Mutating an antibody Fv against a DUF427 domain-containing protein

The target was a DUF427 domain-containing protein from Actinomycetes: MDALRSHRHVRIELDDVLLAETECPVLLFETGLPTRYYIDRTDIDFSHLKPSPTQTICPYKGITSGYWSVEIGERLHPDLAWTYRHPTISVVEIAGMVAFYNEKLDIYVDQALLSRPSTHFG

The starting Fv, numbered sequentially along each chain: VH: QVQLVESGGGVVQPGRSLRLSCAASGFTVSDYEMHWVRQAPGKGLEWVALIDYDGDNKYYADSVKGRFTISRDNSKNTVYLQVNTLRAEDTALYYCARYYRGKLRLRPREDDYWGQGTLVTVSS VL: QSVLTQPPSVSAAPGQMVTISCSGSSSKVGRLFISWYQHLPGTAPKLLIYDNKKRASGIPDRFSGSKSGTSVTLGITGLQTGDEADYYCGTFLYSEKILVFGGGTKLTVL

Backbone model:
Amino acid sequence: MDALRSHRHVRIELDDVLLAETECPVLLFETGLPTRYYIDRTDIDFSHLKPSPTQTICPYKGITSGYWSVEIGERLHPDLAWTYRHPTISVVEIAGMVAFYNEKLDIYVDQALLSRPSTHFG
Amino acid sequence: QVQLVESGGGVVQPGRSLRLSCAASGFTVSDYEMHWVRQAPGKGLEWVALIDYDGDNKYYADSVKGRFTISRDNSKNTVYLQVNTLRAEDTALYYCARYYRGKLRLRPREDDYWGQGTLVTVSS
Amino acid sequence: QSVLTQPPSVSAAPGQMVTISCSGSSSKVGRLFISWYQHLPGTAPKLLIYDNKKRASGIPDRFSGSKSGTSVTLGITGLQTGDEADYYCGTFLYSEKILVFGGGTKLTVL
């Protein structure tokens, strides 16, 4: 499991609604999972993000300190984003940053739309 | 009041050099991405160069790469374009611009700003 | 060849509406983030629209942007003689870190 600071442009949308846009993501590479793009909170449009009580535990990253659902118009897309305020020391780079499920929304890296992966998350 | 004032243009022979200046007021140039854009007579806008707000990342159009150098002096709040080995096709009005790129965190909700331009004429 | 394609000219009478298209013409262009600029003779270019649809500060709502597929459109309603200008679309290509402009569209108000 490796974390890499990057200067790639990352833009995250759902139904053509901008959720996040950055040029300083942290890329988290995990065996058997798609690359997750961790984004500084100042690069996120929280007006579409609704807090959720969901919490998950990863033995390698720790306990999530927050989840958000995405609301667009009248539609609510449950639990699409998460954060670790206090991740394990091996991935301290992601502390307080927000990641989104690649499986359920549109991620553009340097303007190229990523294929949505198949995982047990969706 | 945001203002960009270009200077340093003139009439020069092919192969000569000029240094264009863009003096900024009303904002700090090191907080923004700054660009040079030119317009040749009877032609459209052509992007020339940028300097990132960090100041260490500089990018150039292929038509000027290796001949032009963008730089910044933060103490004078001024951006420069050194234009070397000038050719007839470099004849243009050169604009300095503050550009918006869609970054949420770094984008003010205001317009991009452009100067009035400085004319470079390359003539034998 | 231009990465962005615009019609060379459009015209309409005062009070009417026009649209100006801007389309990506290269397989290297993915998600477009189009800005629109008005360039009046003897003045600096002026930003109208950014991020395809967002109106710049102080721009009246008779200027609008829309997106359909790989094409982005500037709409101008209630045309005035003062709208006669050159209009450029532009986009930043993040992989190369360069800004590109379309060839421009001359609007004539007749």
């Amino acid at each position: 499991m490796d974390a890499l600071r990057s200067h790639r442009h990352v833009r995250i949308e759902l139904d053509d609604v901008l959720l996040a846009e950055t040029e300083c993501p942290v890329l988290l590479f995990e065996t058997g999972l798609p690359t997750r793009y961790y984004i500084d909170r100042t690069d996120i449009d929280f007006s579409h993000l609704k807090p959720s009580p969901t919490q998950t535990i990863c033995p390698y990253k720790g306990i999530t300190s927050g989840y958000w659902s995405v609301e667009i118009g009248e539609r609510l897309h449950p639990d699409l984003a998460w954060t670790y305020r206090h991740p394990t020391i091996s991935v301290v780079e992601i502390a307080g940053m927000v990641a989104f499920y690649n499986e359920k929304l549109d991620i553009y890296v340097d303007q190229a739309l990523l294929s949505r992966p198949s995982t047990h998350f969706g | 009041q945001v203002q960009l004032v270009e200077s340093g243009g003139g009439v020069v022979q092919p192969g000569r050099s000029l240094r264009l200046s863009c003096a900024a007021s009303g904002f700090t140039v090191s907080d923004y991405e700054m660009h040079w854009v030119r317009q040749a007579p009877g032609k459209g806008l052509e992007w020339v160069a940028l300097i990132d707000y960090d100041g260490d990342n500089k990018y150039y159009a292929d038509s000027v790469k290796g001949r032009f150098t963008i730089s910044r002096d933060n103490s004078k709040n001024t951006v420069y374009l050194q234009v070397n080995t000038l050719r007839a096709e470099d004849t243009a009005l050169y604009y300095c611009a503050r550009y918006y790129r869609g970054k949420l965190r770094l984008r003010p909700r205001e317009d991009d700003y452009w100067g009035q331009g400085t004319l470079v004429t390359v003539s034998s | 060849q231009s990465v962005l394609t615009q019609p060379p000219s459009v015209s309409a009478a005062p009070g009417q509406m026009v649209t100006i298209s801007c389309s990506g013409s290269s397989s290297k262009v993915g998600r477009l983030f189009i800005s629109w600029y008005q360039h009046l003779p003897g003045t600096a270019p002026k930003l109208l629209i950014y991020d395809n649809k967002k109106r710049a500060s102080g721009i009246p709502d008779r200027f609008s942007g829309s997106k359909s597929g790989t094409s982005v459109t500037l709409g101008i309603t209630g045309l005035q003689t003062g709208d006669e200008a050159d209009y450029y679309c532009g986009t930043f290509l993040y992989s190369e870190k360069i800004l590109v402009f379309g060839g421009g569209t001359k609007l004539t108000v007749l």

All structures and outcomes here came from computational prediction, and none was confirmed by experiment.

Variant 1 had lysine in place of VL Arg31, leucine in place of VL Phe33 and tyrosine in place of VL Phe92. Relative to the parent sequence, predicted binding deteriorated sharply. In CDR-L1, VL Arg31 had formed a salt bridge with target Glu13 and hydrogen-bonded to target Gln111, while VL Phe33 lay against target His9, Arg11 and Gln111. VL Phe92, in CDR-L3, had a backbone hydrogen bond to that same glutamine. The variant could not be placed reliably on the target, so its contacts were unknown. Losing the ring at VL 33 may have mattered, but all three mutations were dropped without being separated.

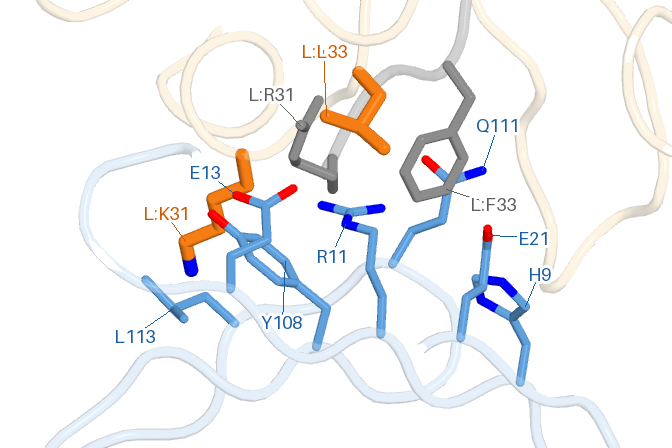
Lysine in place of VL Arg31 and leucine in place of VL Phe33 near target Arg11, Glu13, Tyr108 and Gln111, with old side chains gray, new ones orange and target residues blue. Each close-up shows one of several predicted models, with close polar atoms joined by dashes; some don't hold up in repeat predictions, and the text doesn't count them.

Variant 2 put threonine in place of VL Arg31 and tryptophan in place of VL Phe33. The predicted effect on binding was favorable. Threonine gave up the salt bridge with target Glu13, but also removed a positive charge from beside target Arg11. It kept the contact with target Tyr108 and the backbone hydrogen bonding to target Gln111, and added a bond to that glutamine's backbone. Tryptophan retained the phenylalanine's partners and reached target Tyr108 too. Less repulsion and a broader ring could each have helped, and the pair became part of the parent sequence.

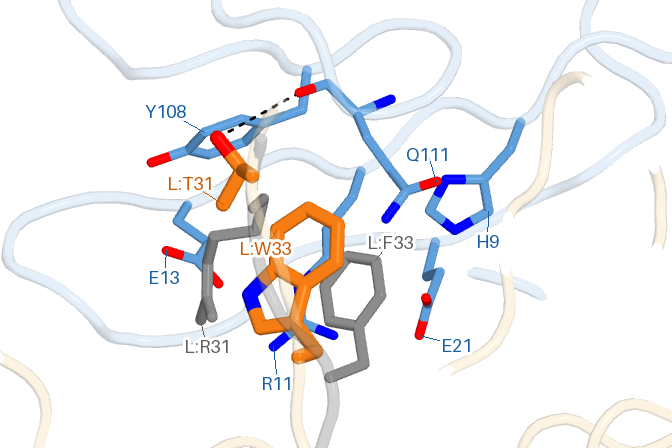
Threonine in place of VL Arg31 and tryptophan in place of VL Phe33, with target His9, Arg11, Glu13, Tyr108 and Gln111.

Variant 3 had asparagine in place of VL Val29 and isoleucine in place of VL Gly30. Computed affinity improved over the parent sequence. VL 29 made no lasting target contact with either side chain. The glycine had only grazed target Gln111, whereas isoleucine settled against it, although VL Thr31 lost its added bond to the Gln111 backbone. Extra nonpolar surface against this loop residue was a plausible reason for the gain, though the asparagine might have influenced the shape of CDR-L1. Both mutations were carried forward.

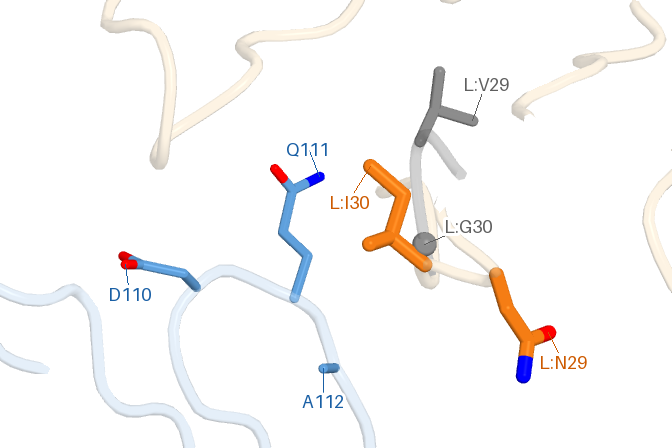
Isoleucine in place of VL Gly30 and asparagine in place of VL Val29, with target Asp110, Gln111 and Ala112.

Variant 4 combined aspartate in place of VH Lys103 with leucine in place of VL Thr31. Modelled affinity fell far below that of the parent sequence. The CDR-H3 lysine had brushed target Asp43, and aspartate now set a like charge beside it. Leucine lost the threonine's contact with target Tyr108 and its hydrogen bonds to target Gln111, and VL Ile30 came off Gln111 as well. New contacts from VL Leu32 to target Tyr108 and VL Trp33 to target His9 apparently did not compensate. Either the repulsion or the disturbed CDR-L1 could have been responsible, and neither mutation was kept.

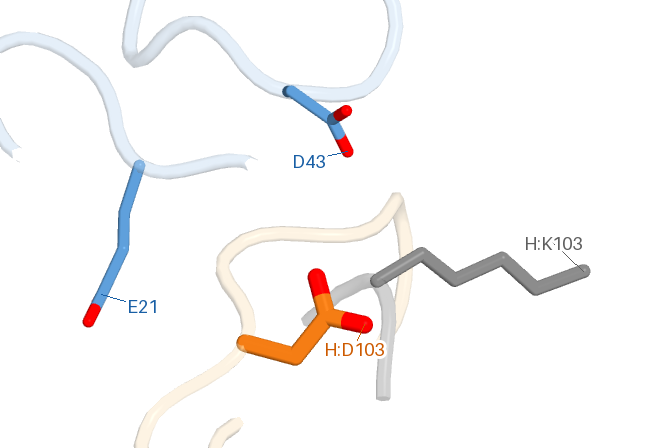
Aspartate in place of VH Lys103 near target Glu21 and Asp43, with the old binder overlaid on the new pose.

Variant 5 introduced histidine in place of VL Leu32, tyrosine in place of VL Trp33 and asparagine in place of VL Tyr94. The Fv was then expected to bind much more loosely, and the parent sequence stayed. The leucine had been peripheral, but VL Trp33 had covered target Arg11, Tyr108 and Gln111. VL Tyr94 had rested against target His9, Glu23 and Gln111, with a backbone hydrogen bond to the last. No dependable pose emerged, so I could only infer that shrinking both aromatic side chains removed too much contact surface.

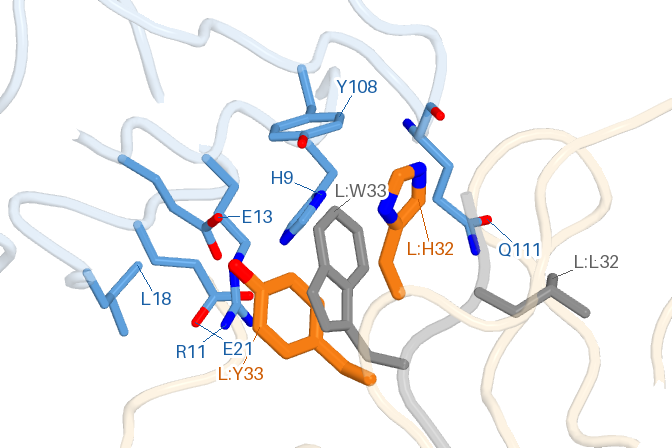
Tyrosine in place of VL Trp33 and histidine in place of VL Leu32, overlaid on the earlier pose near target His9, Arg11, Tyr108 and Gln111.

Variant 6 had asparagine in place of VL Leu32 and glutamate in place of VL Trp33. The complex was predicted to associate far less readily than with the parent sequence, and both mutations were discarded. Again, the binding position was too uncertain to read contacts from. VL Leu32 had only skimmed target Gln111, which made the tryptophan the likelier loss. Glutamate might in principle pair with target Arg11, but it offers no flat surface, and target Glu13 and Glu21 lay nearby.

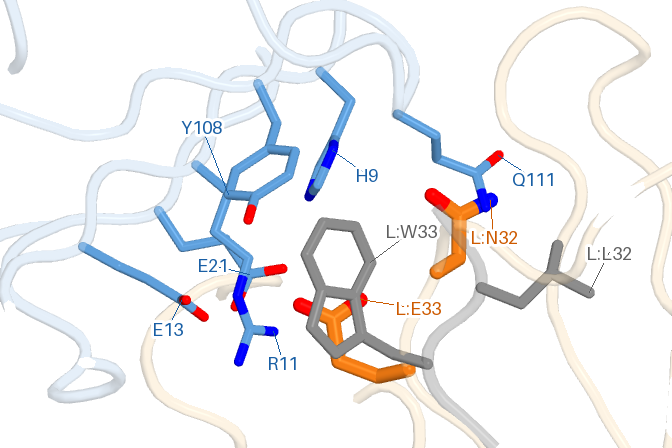
Glutamate in place of VL Trp33 and asparagine in place of VL Leu32, overlaid on the earlier pose near target Arg11, Glu13, Glu21 and Tyr108.

Variant 7 carried glutamine in place of both VL Ile30 and VL Trp33. Predicted binding deteriorated greatly, leaving the parent sequence unchanged. VL Gln30 made only glancing contact with target Asp110, Gln111 and Ala112, where isoleucine had sat firmly against Gln111. VL Gln33 lost target Arg11 and Tyr108 and scarcely reached Gln111. This suggested that the patch, though polar, was better covered by bulky, largely nonpolar groups than by flexible amides.

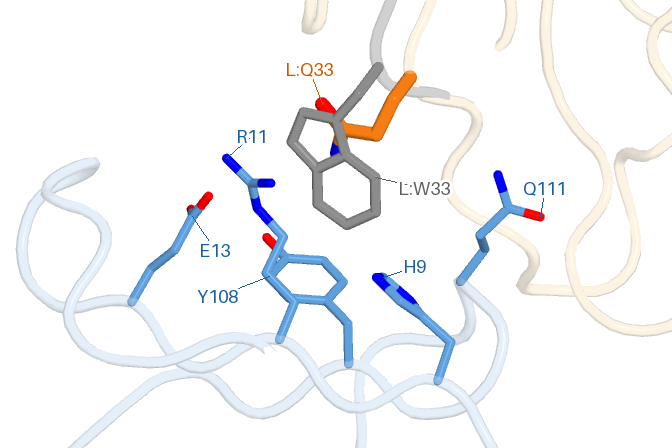
Glutamine in place of VL Trp33, with target His9, Arg11, Glu13, Tyr108 and Gln111.

Variant 8 had proline in place of VL Asp51 and isoleucine in place of VL Lys54, both in CDR-L2. The computed effect on binding was unfavorable. The aspartate had formed a salt bridge with target Arg11, a strand residue that proline hardly reached. The mutations also removed like-charge pairings, VL Asp51 with target Glu21 and VL Lys54 with target Arg11, and isoleucine found no partner. The salt bridge may have been worth more than that relief, or proline may have strained the loop. Neither mutation was retained.

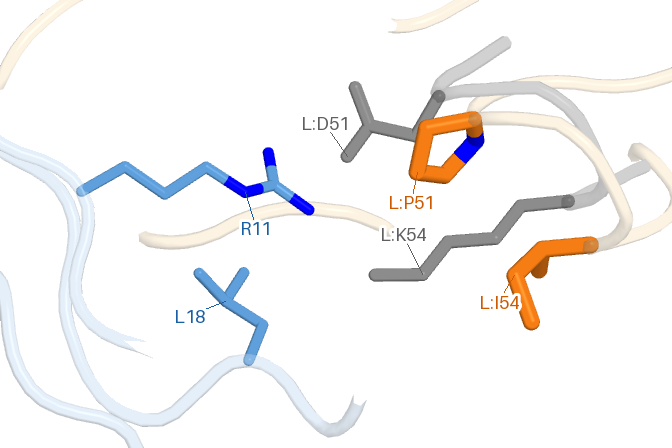
Proline in place of VL Asp51 and isoleucine in place of VL Lys54, with target Arg11 and Leu18.

Variant 9 put aspartate in place of VH Gly102 and isoleucine in place of VL Leu32. Modelled affinity declined from the parent sequence, which was kept. VH 102 had no stable target contact before or after, and VL 32 stayed at the fringe of target Gln111. VH Arg109 even gained a salt bridge with target Glu21, so the contacts did not explain the decline.

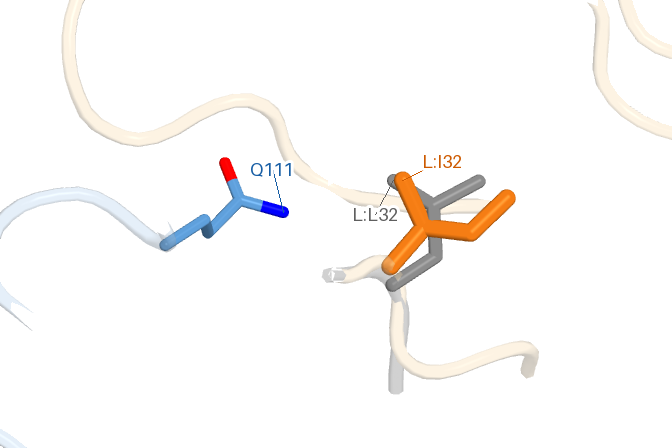
Isoleucine in place of VL Leu32, with target Gln111.

Variant 10 had lysine in place of VH Arg105, asparagine in place of VL Ile30 and phenylalanine in place of VL Trp33. Predicted affinity was greatly diminished, and none of these went forward. Neither side chain at VH 105 engaged the target consistently. VL Asn30 and VL Phe33 both lost contact with target Gln111, although the ring still met target Arg11 and Tyr108. VL Ser95 also left target Asp110. Phenylalanine had reached Gln111 in the starting design, so the damage probably reflected a combined loss of grip on this target loop.

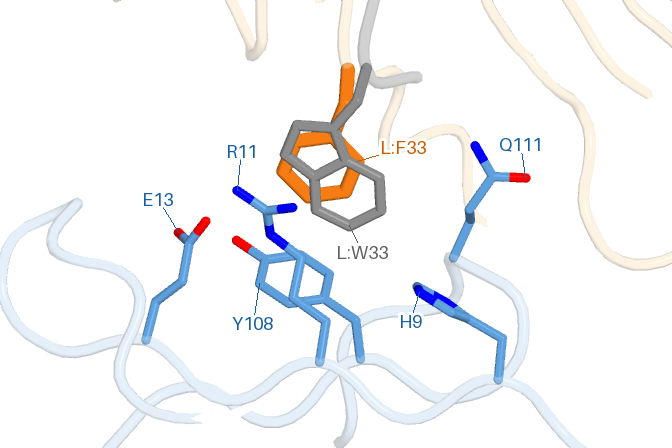
Phenylalanine in place of VL Trp33, with target His9, Arg11, Tyr108 and Gln111.

Variant 11 combined leucine in place of VH Arg105, tyrosine in place of VH Leu106 and valine in place of VL Leu32. The Fv was expected to bind more loosely, so the parent sequence stood. VH Leu105 gained contact with target Thr42, including a hydrogen bond between their backbones. VH Tyr106 lost the leucine's faint contact with target Asp45, and VL Val32 remained marginal at target Gln111. These changes gave no clear explanation, though removing a positive charge from a loop facing acidic residues might have contributed.

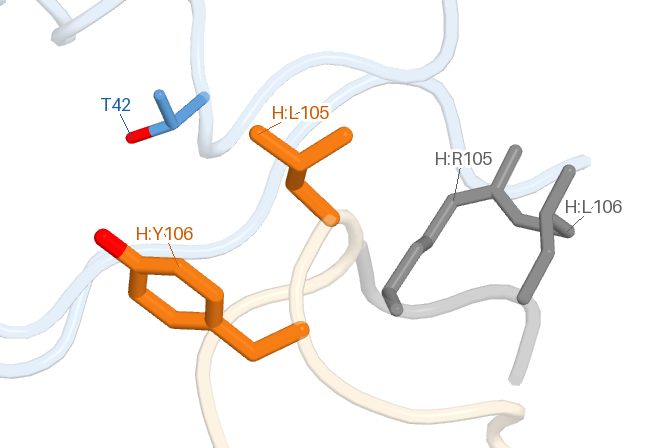
Leucine in place of VH Arg105 and tyrosine in place of VH Leu106 near target Thr42, with the old binder overlaid on the new pose.

Variant 12 had arginine in place of both VH Glu33 and VH Tyr99, and serine in place of VH Asp112. The complex was predicted to form more readily than with the parent sequence. None of the old side chains had held a target contact. VH Arg33, in CDR-H1, now formed a salt bridge with target Glu23, while VH Arg101 lost its own bridge to that residue. VH Arg105 gained a backbone hydrogen bond to target Asp43. VH Arg99 and VH Ser112 stayed clear of the target, but each mutation made the Fv more positive, which plausibly suited this acidic surface. All three entered the parent sequence, with their individual shares unresolved.

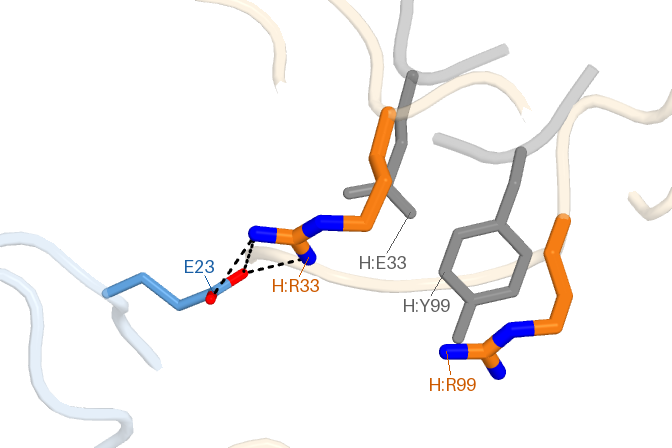
Arginine in place of both VH Glu33 and VH Tyr99, with target Glu23.

Variant 13 put arginine in place of VH Leu104 and glutamate in place of VL Trp33. Modelled binding deteriorated severely, and both were dropped. The leucine had nestled against target Asp43, Ile44 and Asp45, with its backbone bonded to that of target Glu21. In a shifted pose, arginine instead hydrogen-bonded to target Thr42, and VH Leu106 moved against target Leu18, Asp43 and Asp45. VL Glu33 lost the tryptophan's contacts and sat near the like charge of target Glu21. Backbone hydrogen bonds from VL Thr31 to target Gln111 and VH Arg105 to target Asp43 were also lost. Because VL Glu33 had also appeared in variant 6, the arginine could not be blamed alone.

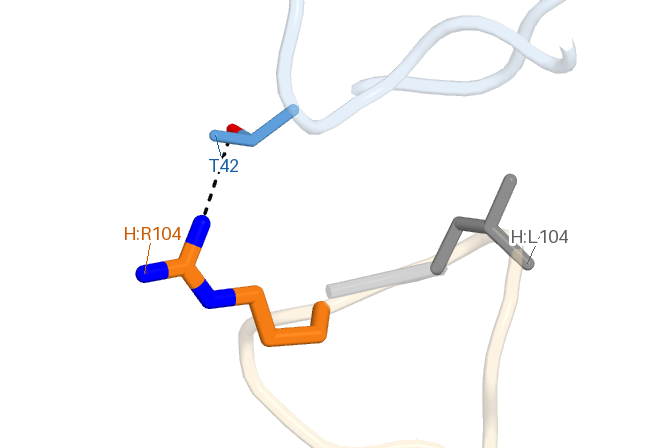
Arginine in place of VH Leu104 near target Thr42, with the old binder overlaid on the new pose.

Variant 14 had histidine in place of VH Tyr32 and serine in place of VH Gly102. The predicted effect on binding was essentially nil. VH 32 made no sustained contact either way, and serine lost only the glycine's fleeting approach to target His9 and Glu23. Both positions seemed tolerant of these mutations, and the parent sequence was retained.

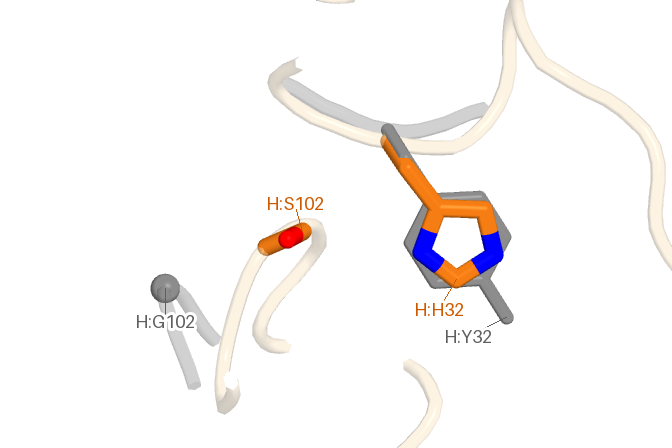
Serine in place of VH Gly102 and histidine in place of VH Tyr32, with the old binder overlaid on the new pose and no target residue close enough to draw.

Variant 15 paired serine in place of VH Gly102 with arginine in place of VH Leu106. Computed affinity showed no real departure from the parent sequence, so neither was adopted. Serine again stayed off the target. Arginine brushed target Asp43, which the leucine had not, but made no salt bridge, and VH Arg105 lost its backbone hydrogen bond there. Extra positive charge without a firm partner apparently did not guarantee a gain.

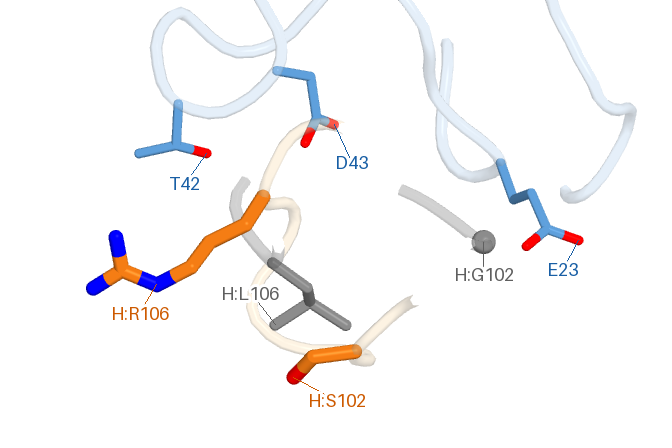
Arginine in place of VH Leu106 and serine in place of VH Gly102, with target Glu23, Thr42 and Asp43.

The best design was variant 12, with a confidently modelled interface and far better predicted binding than the start: VH: QVQLVESGGGVVQPGRSLRLSCAASGFTVSDYRMHWVRQAPGKGLEWVALIDYDGDNKYYADSVKGRFTISRDNSKNTVYLQVNTLRAEDTALYYCARRYRGKLRLRPREDSYWGQGTLVTVSS VL: QSVLTQPPSVSAAPGQMVTISCSGSSSKNITLWISWYQHLPGTAPKLLIYDNKKRASGIPDRFSGSKSGTSVTLGITGLQTGDEADYYCGTFLYSEKILVFGGGTKLTVL

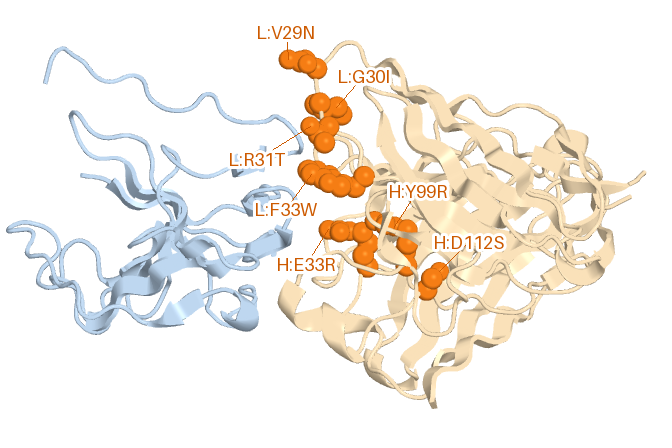
The final complex, with the target pale blue, the Fv pale orange and side chains that differ from the start shown as orange spheres.

The predictions favored a close fit around target Arg11, Tyr108 and Gln111. That meant a large aromatic at VL 33, with tryptophan in the best designs, a nonpolar isoleucine at VL 30 and a small threonine at VL 31 with its backbone bonded to Gln111. VL Phe92 and VL Tyr94 also hydrogen-bonded to that glutamine, and the tyrosine covered target His9 and Glu23.

Around this patch, the favored design matched charges: VL Asp51 with target Arg11, VH Arg33 and VL Lys97 with target Glu23, VH Arg101 with target Glu21, and VL Lys53 with target Asp16. VH Leu104 supplied a nonpolar contact with the target loop from Asp43 to Asp45.

The predictions argued against smaller or more polar replacements for VL Trp33, amides at VL 30, leucine at VL 31, losing the VL Asp51 salt bridge, and adding acidic residues to CDR-H3. Each of these was tried alongside other mutations, so they are patterns to avoid rather than isolated effects.